# Mutating an antibody Fv against SUMO

The target is small ubiquitin-related modifier (SUMO) from jawed vertebrates, a protein that cells attach to other proteins to regulate them. The site spans several strands and their adjoining loops. Much of it is acidic, with arginines and a phenylalanine toward one side.

Target sequence: VSICLFQEGVKTENDHINLKVAGQDGSVVQFKIKRHTPLSKLMKAYCERQGLSIRQIRFRFDGQPINETDTPAQLEMEDEDTIDVFQQQTGAPGSFLC

Starting Fv: VH: QVQLQESGPGLVKPSETLSLTCTVSGGSINSIDDKWGWIRQPPGKGLEWIGSIYIYGSPNYNPSLKSRVTISVDTSKNQFSLKMNSMTAADTAVYYCARRNFRRGSGSSGGDPGGAYYWGQGTLVTVSS VL: QSALTQPPSVSGAPGQRVAISCTGSSANGRKLRYVHWYQQLPRTAPKLLIYGNSNRASGVPDRFSGSQSGTSASLVITGLQPEDEADYFCQSSDRRTRLDVFGTGTKVTVL

Predicted starting complex, target first:
């Protein structure tokens, strides 16, 4: 399943990438996102699709928490890179929670 | 300080299944900041990653070994394990368990953002009739 | 499957500089992101030497340094000492597949 996170008809650069979000159960949801869009948009869409509460989930890229304002460009993400999803953990401030 | 100790048989017959256990001490295996992995080294050769797992996630395996490898976790015993089916002489190696800890907090952009491996002592497994 | 290629061996006299390359072999041109280096003395387990491209692990002398650029990484040993004779392995992860990849290994000989 692939979900597009940008508007049709916007006359902008078509600089987008495909990112995978891997759940703890091994499931994968794919998103298409422009490189300068905040990843909070992807994280919110994932939570809505999966029916998960904002307090139950954390996102990591390359082992590091994803901050609300991070963009794929800022994190130097490349096409087909994978974001990991974890359930709520104690004592881990700084991770984006849904 | 977290320490890792491999345990299991040192000798396995051809076609049989290897079963190794890694016991974690000085800390809990139940951590979102860690991956737990197995790496092997045939005598005189290089390191071959077998696979790793986040504590609550699905394992990732070396594609060349995936069909015969299972990594599992037992949080009640603070252990993780390797099973490898259909052993042959080519599988003779030192088997290491290892912890991959992802650093976080202050200095993460200049620290250890990718997580390095910390190794057990290794256990030699010989496959022979 | 991705691989990290290292020279099989390098050598130098005490006090000299040696460098060990670690090069991604992927045809897709993907950059290495975080490269770690391990030192393995004879008949011992590998020990972390450099993490996250360029950071020395605790207790590692400053004559060891690491760097990364593009699809390659490098470990440099200056002021080579007899105790540096060991095997050295680089390691990175494929961010797309999350597979871990070890380099082919380099034996450092001190003449």
């Amino acid at each position: 399943v692939s979900i597009c996170l940008f508007q049709e008809g916007v006359k902008t650069e078509n600089d987008h990438i495909n990112l995978k979000v891997a759940g703890q159960d091994g499931s994968v949801v794919q998103f298409k996102i422009k490189r300068h869009t905040p990843l909070s948009k992807l994280m919110k869409a994932y939570c809505e699709r999966q029916g998960l509460s904002i307090r139950q989930i954390r996102f990591r890229f390359d082992g590091q928490p994803i901050n609300e304002t991070d963009t794929p460009a800022q994190l130097e993400m490349e096409d087909e890179d994978t974001i990991d999803v974890f359930q709520q953990q104690t004592g881990a401030p700084g991770s984006f929670l849904c | 300080q977290v320490q890792l100790q491999e345990s299991g048989p040192g000798l396995v017959k051809p076609s049989e299944t290897l079963s190794l256990t890694c016991t974690v001490s000085g800390g809990s295996i139940n951590s979102i900041d860690d991956k737990w992995g197995w790496i092997r080294q045939p005598p005189g050769k290089g390191l071959e990653w077998i696979g790793s797992i986040y504590i609550y996630g699905s394992p990732n395996y070396n594609p060349s070994l995936k069909s015969r490898v299972t990594i599992s976790v037992d949080t009640s015993k603070n252990q993780f394990s390797l099973k490898m089916n259909s052993m042959t002489a080519a599988d003779t190696a030192v088997y290491y368990c290892a912890r991959r800890n992802f650093r976080r907090g202050s200095g993460s952009s200049g620290g250890d953002p990718g997580g390095a491996y910390y190794w057990g002592q290794g256990t030699l497994v010989t496959v022979s009739s | 499957q991705s691989a990290l290629t290292q020279p099989p061996s390098v050598s130098g006299a005490p006090g000299q500089r040696v460098a060990i390359s670690c090069t991604g072999s992927s045809a897709n041109g993907r950059k290495l992101r975080y490269v770690h280096w391990y030192q393995q003395l004879p008949r011992t387990a590998p020990k972390l030497l450099i993490y996250g491209n360029s950071n020395r692990a605790s207790g590692v002398p400053d004559r060891f340094s690491g760097s990364q650029s593009g699809t390659s990484a490098s470990l440099v040993i200056t002021g080579l000492q007899p105790e540096d004779e060991a095997d050295y392995f680089c390691q990175s992860s494929d961010r797309r597949t999350r597979l871990d990849v070890f380099g082919t290994g380099t034996k450092v000989t001190v003449l």

Residues are numbered sequentially along each chain. Antibody residues carry a VH or VL label, and unlabeled residues belong to SUMO. Every structure and binding outcome here is a computational prediction, with no experimental measurement behind it.

Each step mutates the reference, meaning the best design so far, and is compared with it.

## Step 1: VL R95Y and VL R98Y

Both arginines sit in CDR-L3. VL Arg95 forms salt bridges with Glu78 and Asp81 and a backbone hydrogen bond with Thr82, while VL Arg98 pairs with Asp84.

The variant is predicted to bind far more weakly, and the calculation cannot place it reliably on SUMO. Removing positive charge opposite these carboxylates is the likely cause, though neither mutation is tested alone.

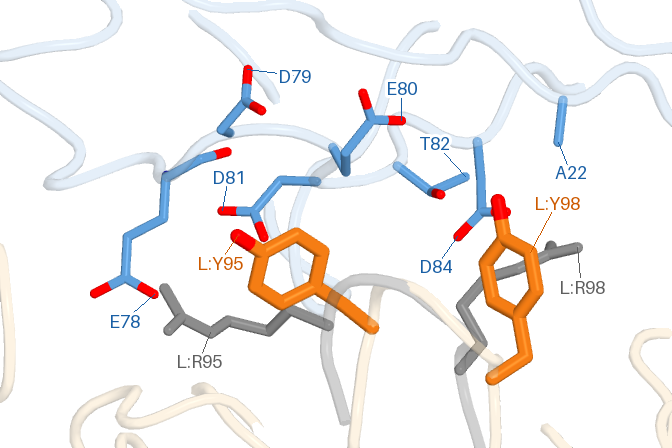
VL R95Y and R98Y laid onto the reference pose near Glu78, Asp81 and Asp84, with old side chains gray, new ones orange and SUMO residues blue. Here and below, any dashes link polar atoms that lie close in one sampled model; the discussion ignores those that don't recur across predictions.

## Step 2: VH S108R and VL R30Q

VH Ser108 in CDR-H3 has no lasting contact with SUMO. VL Arg30 in CDR-L1 makes salt bridges to Glu78 and Asp81 and hydrogen-bonds to the Asp79 backbone.

The calculation disfavors this pair. VL Gln30 only grazes Glu78, and VH Arg108 finds no partner. Charge added elsewhere apparently cannot replace an arginine positioned against the acidic loop.

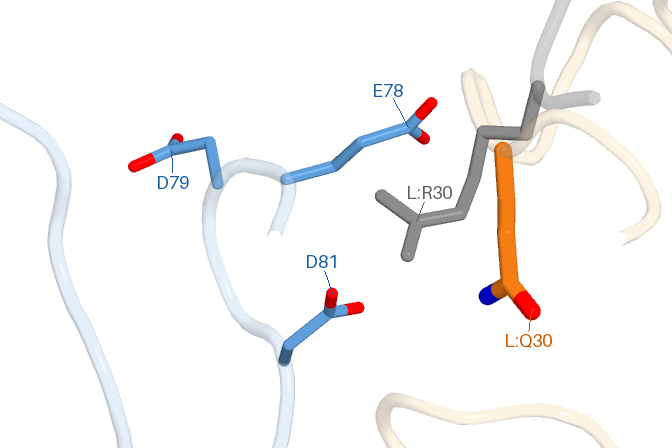
VL R30Q beside Glu78, Asp79 and Asp81.

## Step 3: VH I32L and VH S58Q

VH Ile32 in CDR-H1 rests against Arg60. VH Ser58 in CDR-H2 hydrogen-bonds to the backbones of Gln24 and Gly26.

This design is predicted to bind more tightly and becomes the reference. VH Leu32 lies against Phe86 and makes a backbone hydrogen bond to Arg60, while VH Gln58 only brushes Gln24 through Gly26. The leucine's fit may outweigh the lost serine bonds, but the effects cannot be separated.

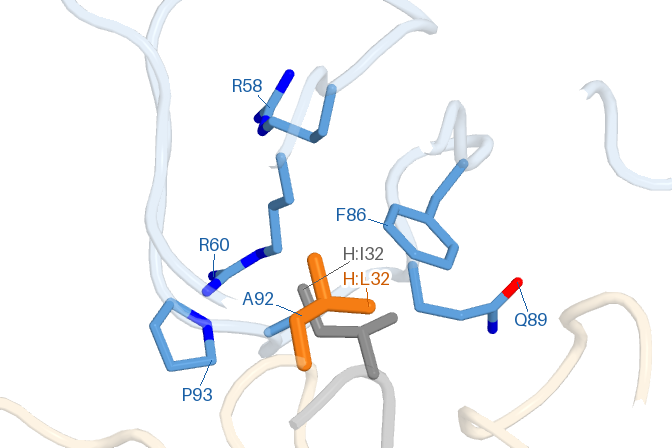
VH I32L among Arg58, Arg60 and Phe86.

## Step 4: VH L32W and VL D100Q

VH Leu32 contacts Arg60 and Phe86, whereas VL Asp100 in CDR-L3 has no regular partner on SUMO.

Predicted binding is much weaker, and neither new residue has a dependable pose. Tryptophan may be too bulky here, or the aspartate may help shape its own loop.

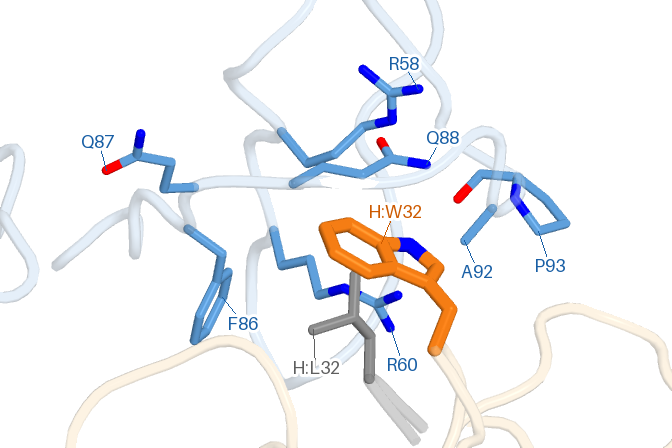
VH L32W near Arg58, Arg60 and Phe86.

## Step 5: VH L32E and VH Y56F

VH Leu32 again starts beside Arg60 and Phe86. VH Tyr56 in CDR-H2 touches Gln89 and hydrogen-bonds to Gln24 through its backbone.

The calculation favors the pair, making it the new reference. VH Glu32 forms a salt bridge with Arg58 while still touching Phe86, and VH Phe56 keeps the Gln24 bond. An acid suits this basic corner of SUMO, although the gain could come from either mutation.

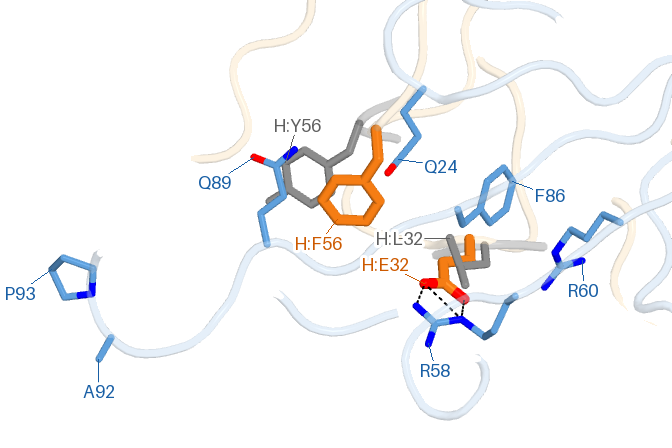
VH L32E and Y56F with Gln24, Arg58, Arg60 and Phe86.

## Step 6: VL R33H

VL Arg33 in CDR-L1 forms a salt bridge with Asp62 and a hydrogen bond to the Leu75 backbone.

With histidine, the Fv is predicted to bind more tightly, and the mutation is carried forward. VL His33 only skims Glu76 and Glu78. However, VL Arg95 gives up its salt bridges to Glu78 and Asp81 and takes over the Asp62 and Leu75 interactions. The smaller residue probably frees a spot that the neighboring arginine fills better.

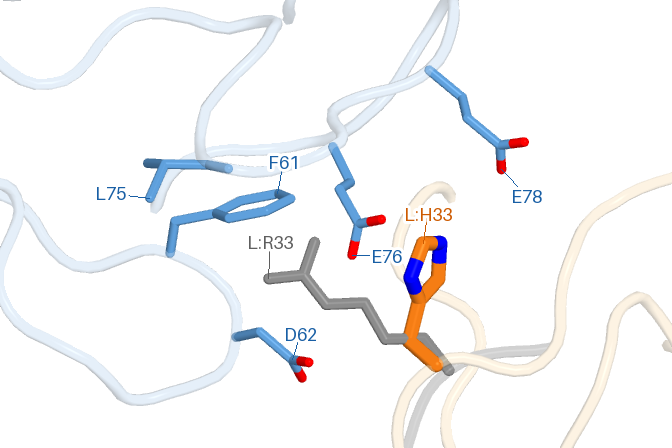
VL R33H near Asp62, Leu75, Glu76 and Glu78.

## Step 7: VH E32T and VH P113D

VH Glu32 pairs with Arg58, and VH Pro113 in CDR-H3 makes a backbone hydrogen bond to Gln64.

Predicted binding is essentially unchanged, so the reference stays. VH Thr32 leans on Phe86, VH Asp113 scarcely reaches Gln64, and VH Gln58 loses a hydrogen bond to the Gln24 backbone. The Arg58 salt bridge appears replaceable.

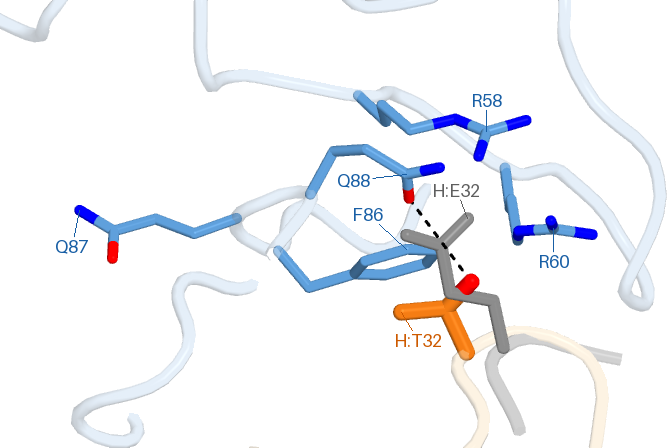
VH E32T beside Arg58, Arg60 and Phe86.

## Step 8: VH P113S and VL R30N

VH Pro113 bonds to Gln64, while VL Arg30 engages Glu78, Asp79 and Asp81.

This variant is strongly disfavored by the calculation. Neither replacement keeps hold of SUMO, and VL Arg95 shifts from Asp62 and Leu75 toward Glu76 and Asp81. Given steps 2 and 7, the lost arginine is the likelier cause: asparagine is short and uncharged.

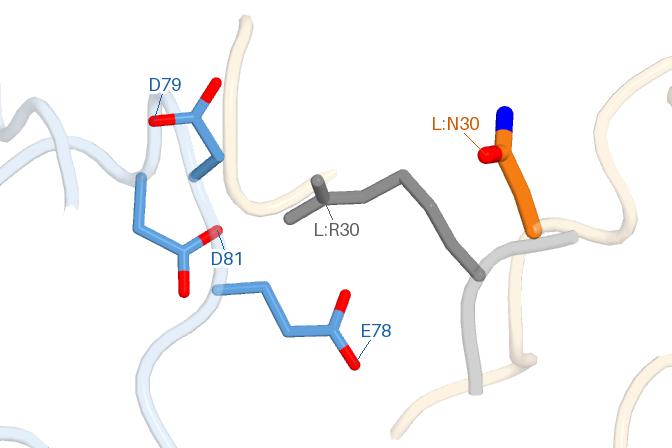
VL R30N opposite Glu78, Asp79 and Asp81.

## Step 9: VH Y54F and VL H33R

VH Tyr54 in CDR-H2 lies against Phe86, and VL His33 lightly touches Glu76 and Glu78.

The combination is predicted to bind more weakly. VH Phe54 keeps the Phe86 contact and VL Arg33 regains Asp62 and Leu75, but VH Phe102 loses its contacts with Asp62 and Gln64. Undoing step 6 probably accounts for at least part of the drop.

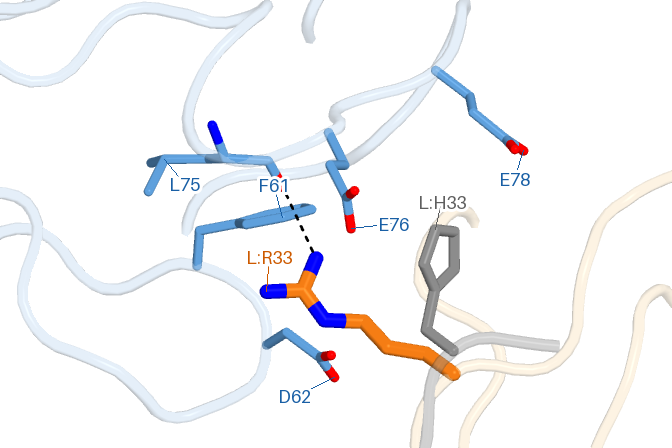
VL H33R near Phe61, Asp62 and Leu75.

## Step 10: VL R96I

VL Arg96 in CDR-L3 rests on Glu80 and makes a backbone hydrogen bond to Thr82.

Isoleucine is predicted to weaken binding sharply. It still touches Glu80, but the Thr82 bond disappears, and VL Arg95 moves from Asp62 and Leu75 toward Asp81. A side chain that branches so close to the backbone may distort the loop where it meets SUMO's strand.

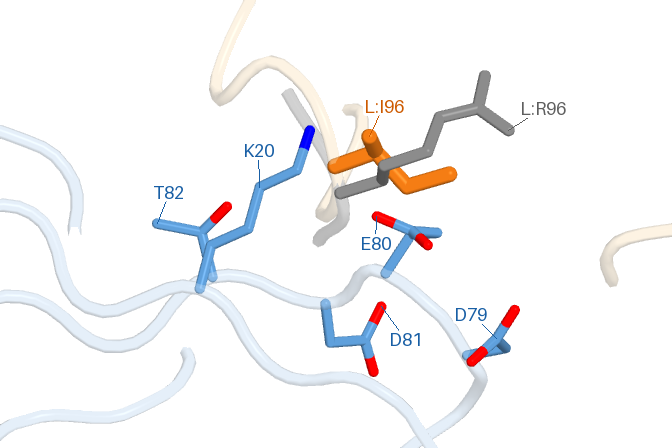
VL R96I beside Lys20, Glu80 and Thr82.

## Step 11: VH R100K and VH P113M

In CDR-H3, VH Arg100 makes glancing contact with Asp62 and VH Pro113 bonds to Gln64.

The calculation is indifferent, and the reference is retained. Neither new residue holds a contact with SUMO, which suggests that the original interactions contribute little.

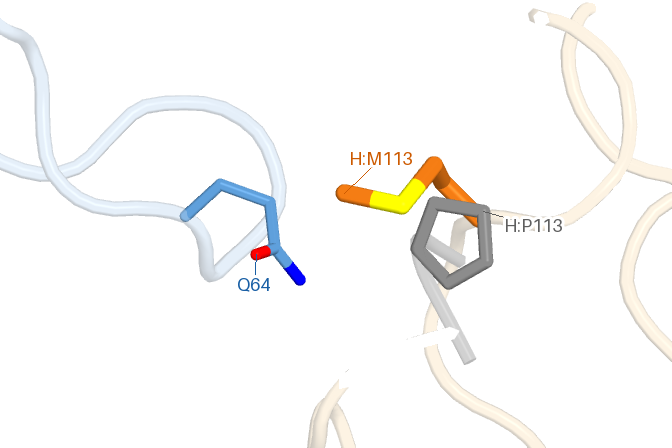
VH P113M near Gln64.

## Step 12: VH D112T and VL K31G

VH Asp112 in CDR-H3 just reaches Gln64. VL Lys31 in CDR-L1 forms a salt bridge with Glu76.

Weaker binding is predicted. Both positions lose contact, and VL Arg95 trades its Leu75 bond for interactions with Glu76 and Asp81. The missing lysine charge is a plausible cause, and glycine may also loosen the loop.

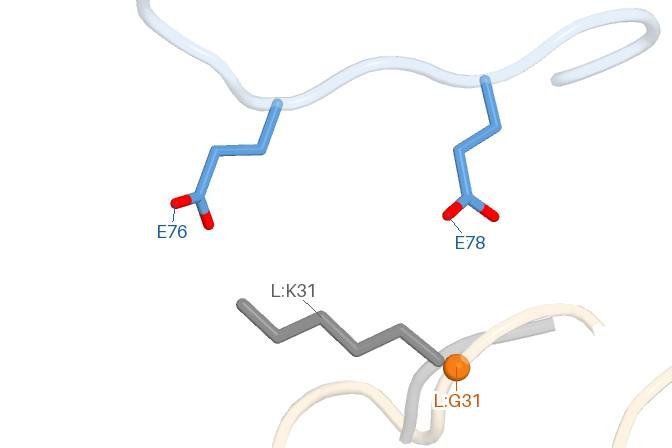
VL K31G opposite Glu76 and Glu78.

## Step 13: VL R30Q and VL H33D

VL Arg30 pairs with Glu78 and Asp81, and VL His33 sits at the edge of Glu76 and Glu78.

The calculation heavily disfavors this variant and finds no convincing binding arrangement. Together the mutations remove a positive charge and add a negative one opposite an acidic loop, probably turning attraction into repulsion.

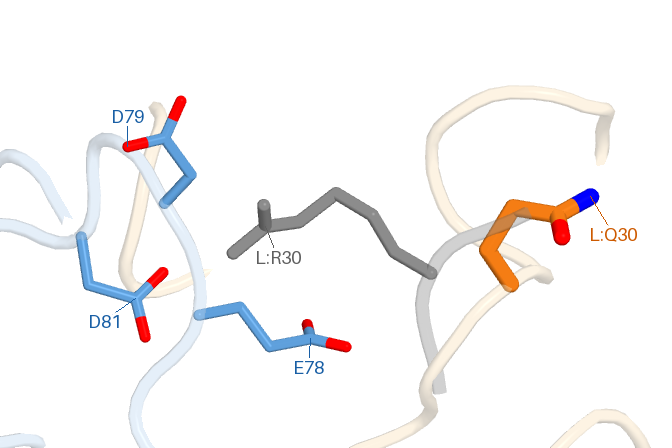
VL R30Q laid onto the reference pose beside Glu78, Asp79 and Asp81.

## Step 14: VH E32Q and VH P113Y

VH Glu32 has its salt bridge to Arg58, and VH Pro113 its backbone bond to Gln64.

Predicted affinity holds level, leaving the reference in place. VH Gln32 hydrogen-bonds to Arg58 and, through its backbone, to Arg60, while VH Tyr113 grazes Gln64. A neutral polar group seems able to stand in for the acid.

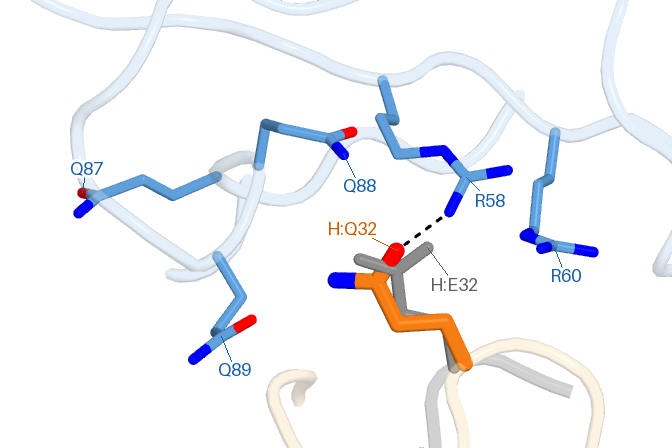
VH E32Q with Arg58 and Arg60.

## Step 15: VH Y54W and VL R96A

VH Tyr54 touches Phe86. VL Arg96 contacts Glu80 and bonds to Thr82 through its backbone.

The pair is neither favored nor disfavored, and is not carried forward. VH Trp54 keeps Phe86, reaches Gly63 and hydrogen-bonds to Asp84. VL Ala96 preserves both the Glu80 contact and the Thr82 bond that isoleucine loses. Backbone geometry therefore seems to matter more than charge at VL 96, though the tryptophan could be masking a cost.

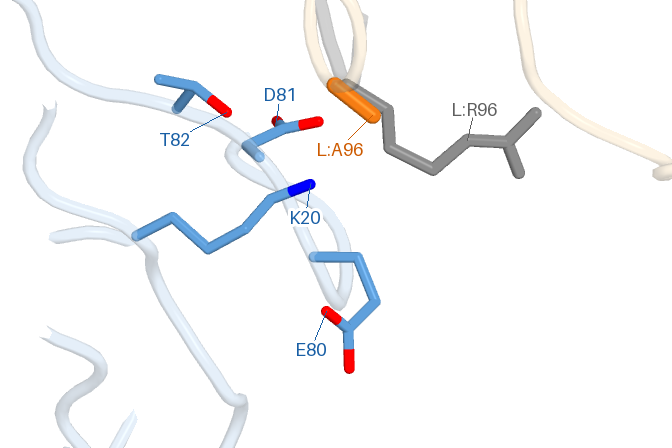
VL R96A beside Glu80 and Thr82.

## Step 16: VH F56N

VH Phe56 makes a backbone hydrogen bond to Gln24.

Asparagine is predicted to bind about equally well, so phenylalanine stays. VH Asn56 touches Gln24 and Phe86 and hydrogen-bonds to the Val85 backbone. These new contacts may simply offset the lost bond, and a ring appears unnecessary here.

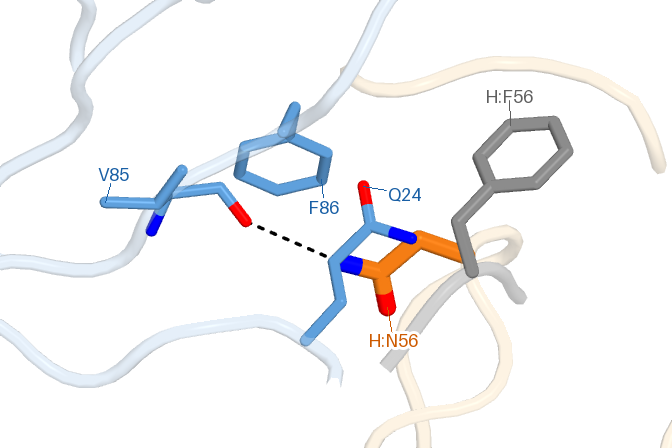
VH F56N among Gln24, Val85 and Phe86.

## Step 17: VH E32I and VL S93L

VH Glu32 pairs with Arg58, while VL Ser93 in CDR-L3 lightly contacts Asp62.

The variant is predicted to bind much more weakly. VH Ile32 rests against Arg60, as in the starting design, and VL Leu93 still only grazes Asp62. The Arg58 bridge is gone, but step 7 loses it without penalty, so the contacts do not explain a drop this large.

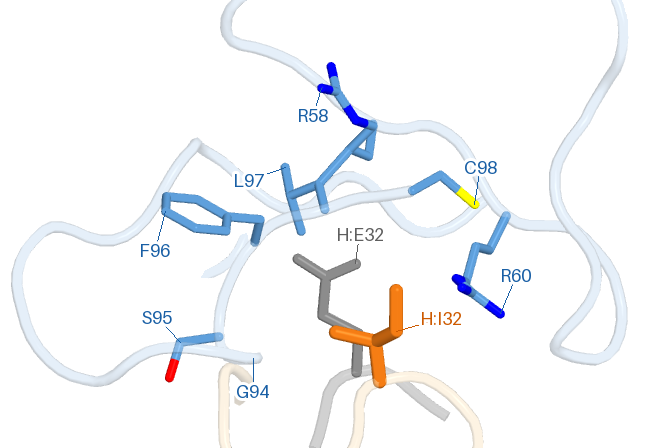
VH E32I near Arg58 and Arg60.

## Step 18: VH R104L and VH P113V

In CDR-H3, VH Arg104 brushes Gln64 and VH Pro113 hydrogen-bonds to it.

The calculation shows no appreciable change, and the reference stands. Neither replacement engages SUMO, but VH Arg100 gains a salt bridge with Asp62 and VH Asp112 settles against Gln64. The loop seems able to compensate by rearranging.

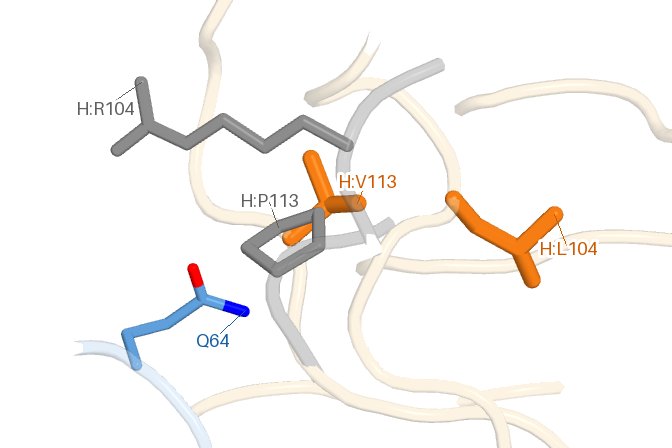
VH R104L and P113V near Gln64.

## The final design

The best design comes from step 6 and differs from the start by VH I32E, VH Y56F, VH S58Q and VL R33H. It is predicted to bind far more tightly than the starting Fv, with a confidently modeled interface.

Final Fv: VH: QVQLQESGPGLVKPSETLSLTCTVSGGSINSEDDKWGWIRQPPGKGLEWIGSIYIFGQPNYNPSLKSRVTISVDTSKNQFSLKMNSMTAADTAVYYCARRNFRRGSGSSGGDPGGAYYWGQGTLVTVSS VL: QSALTQPPSVSGAPGQRVAISCTGSSANGRKLHYVHWYQQLPRTAPKLLIYGNSNRASGVPDRFSGSQSGTSASLVITGLQPEDEADYFCQSSDRRTRLDVFGTGTKVTVL

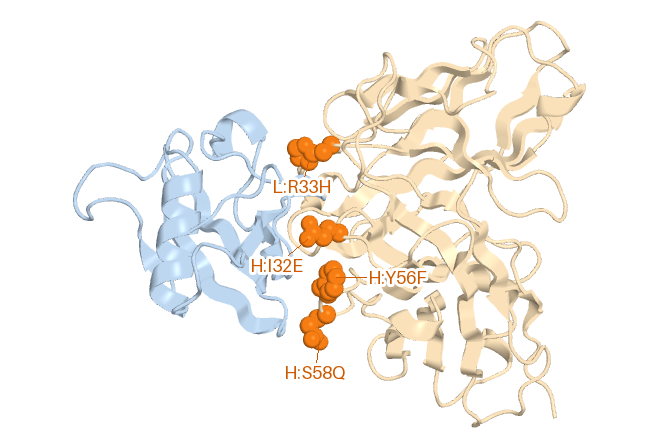
The final complex, with SUMO pale blue, the Fv pale orange and side chains that differ from the start shown as orange spheres.

## What SUMO wants from a binder

The predictions favor positive side chains placed directly against the acidic surface: VL Arg30 at Glu78 and Asp81, VL Lys31 at Glu76, VL Arg95 at Asp62 and VL Arg98 at Asp84. The evidence for each comes from paired mutations. Crowding in more charge need not help, since histidine is favored over arginine at VL 33. VL 96 appears to need a residue that preserves the backbone bond to Thr82, as arginine and alanine do.

On the VH side, the favored design sets Glu at VH 32 against Arg58, with Gln or Thr as apparent alternatives, and keeps VH Asp33 paired with Arg60. Aromatic residues at VH 54 and VH 102 cover Phe86 and the Asp62–Gly63 turn. VH 56 accepts Phe or Asn, and VH 113 tolerates varied side chains.

The calculations argue against isoleucine at VL 96 and against stripping positive charge from VL 30, 31, 95 and 98. Aspartate at VL 33, leucine at VL 93, and tryptophan or a return to isoleucine at VH 32 also deserve caution, though each is tested only alongside another mutation.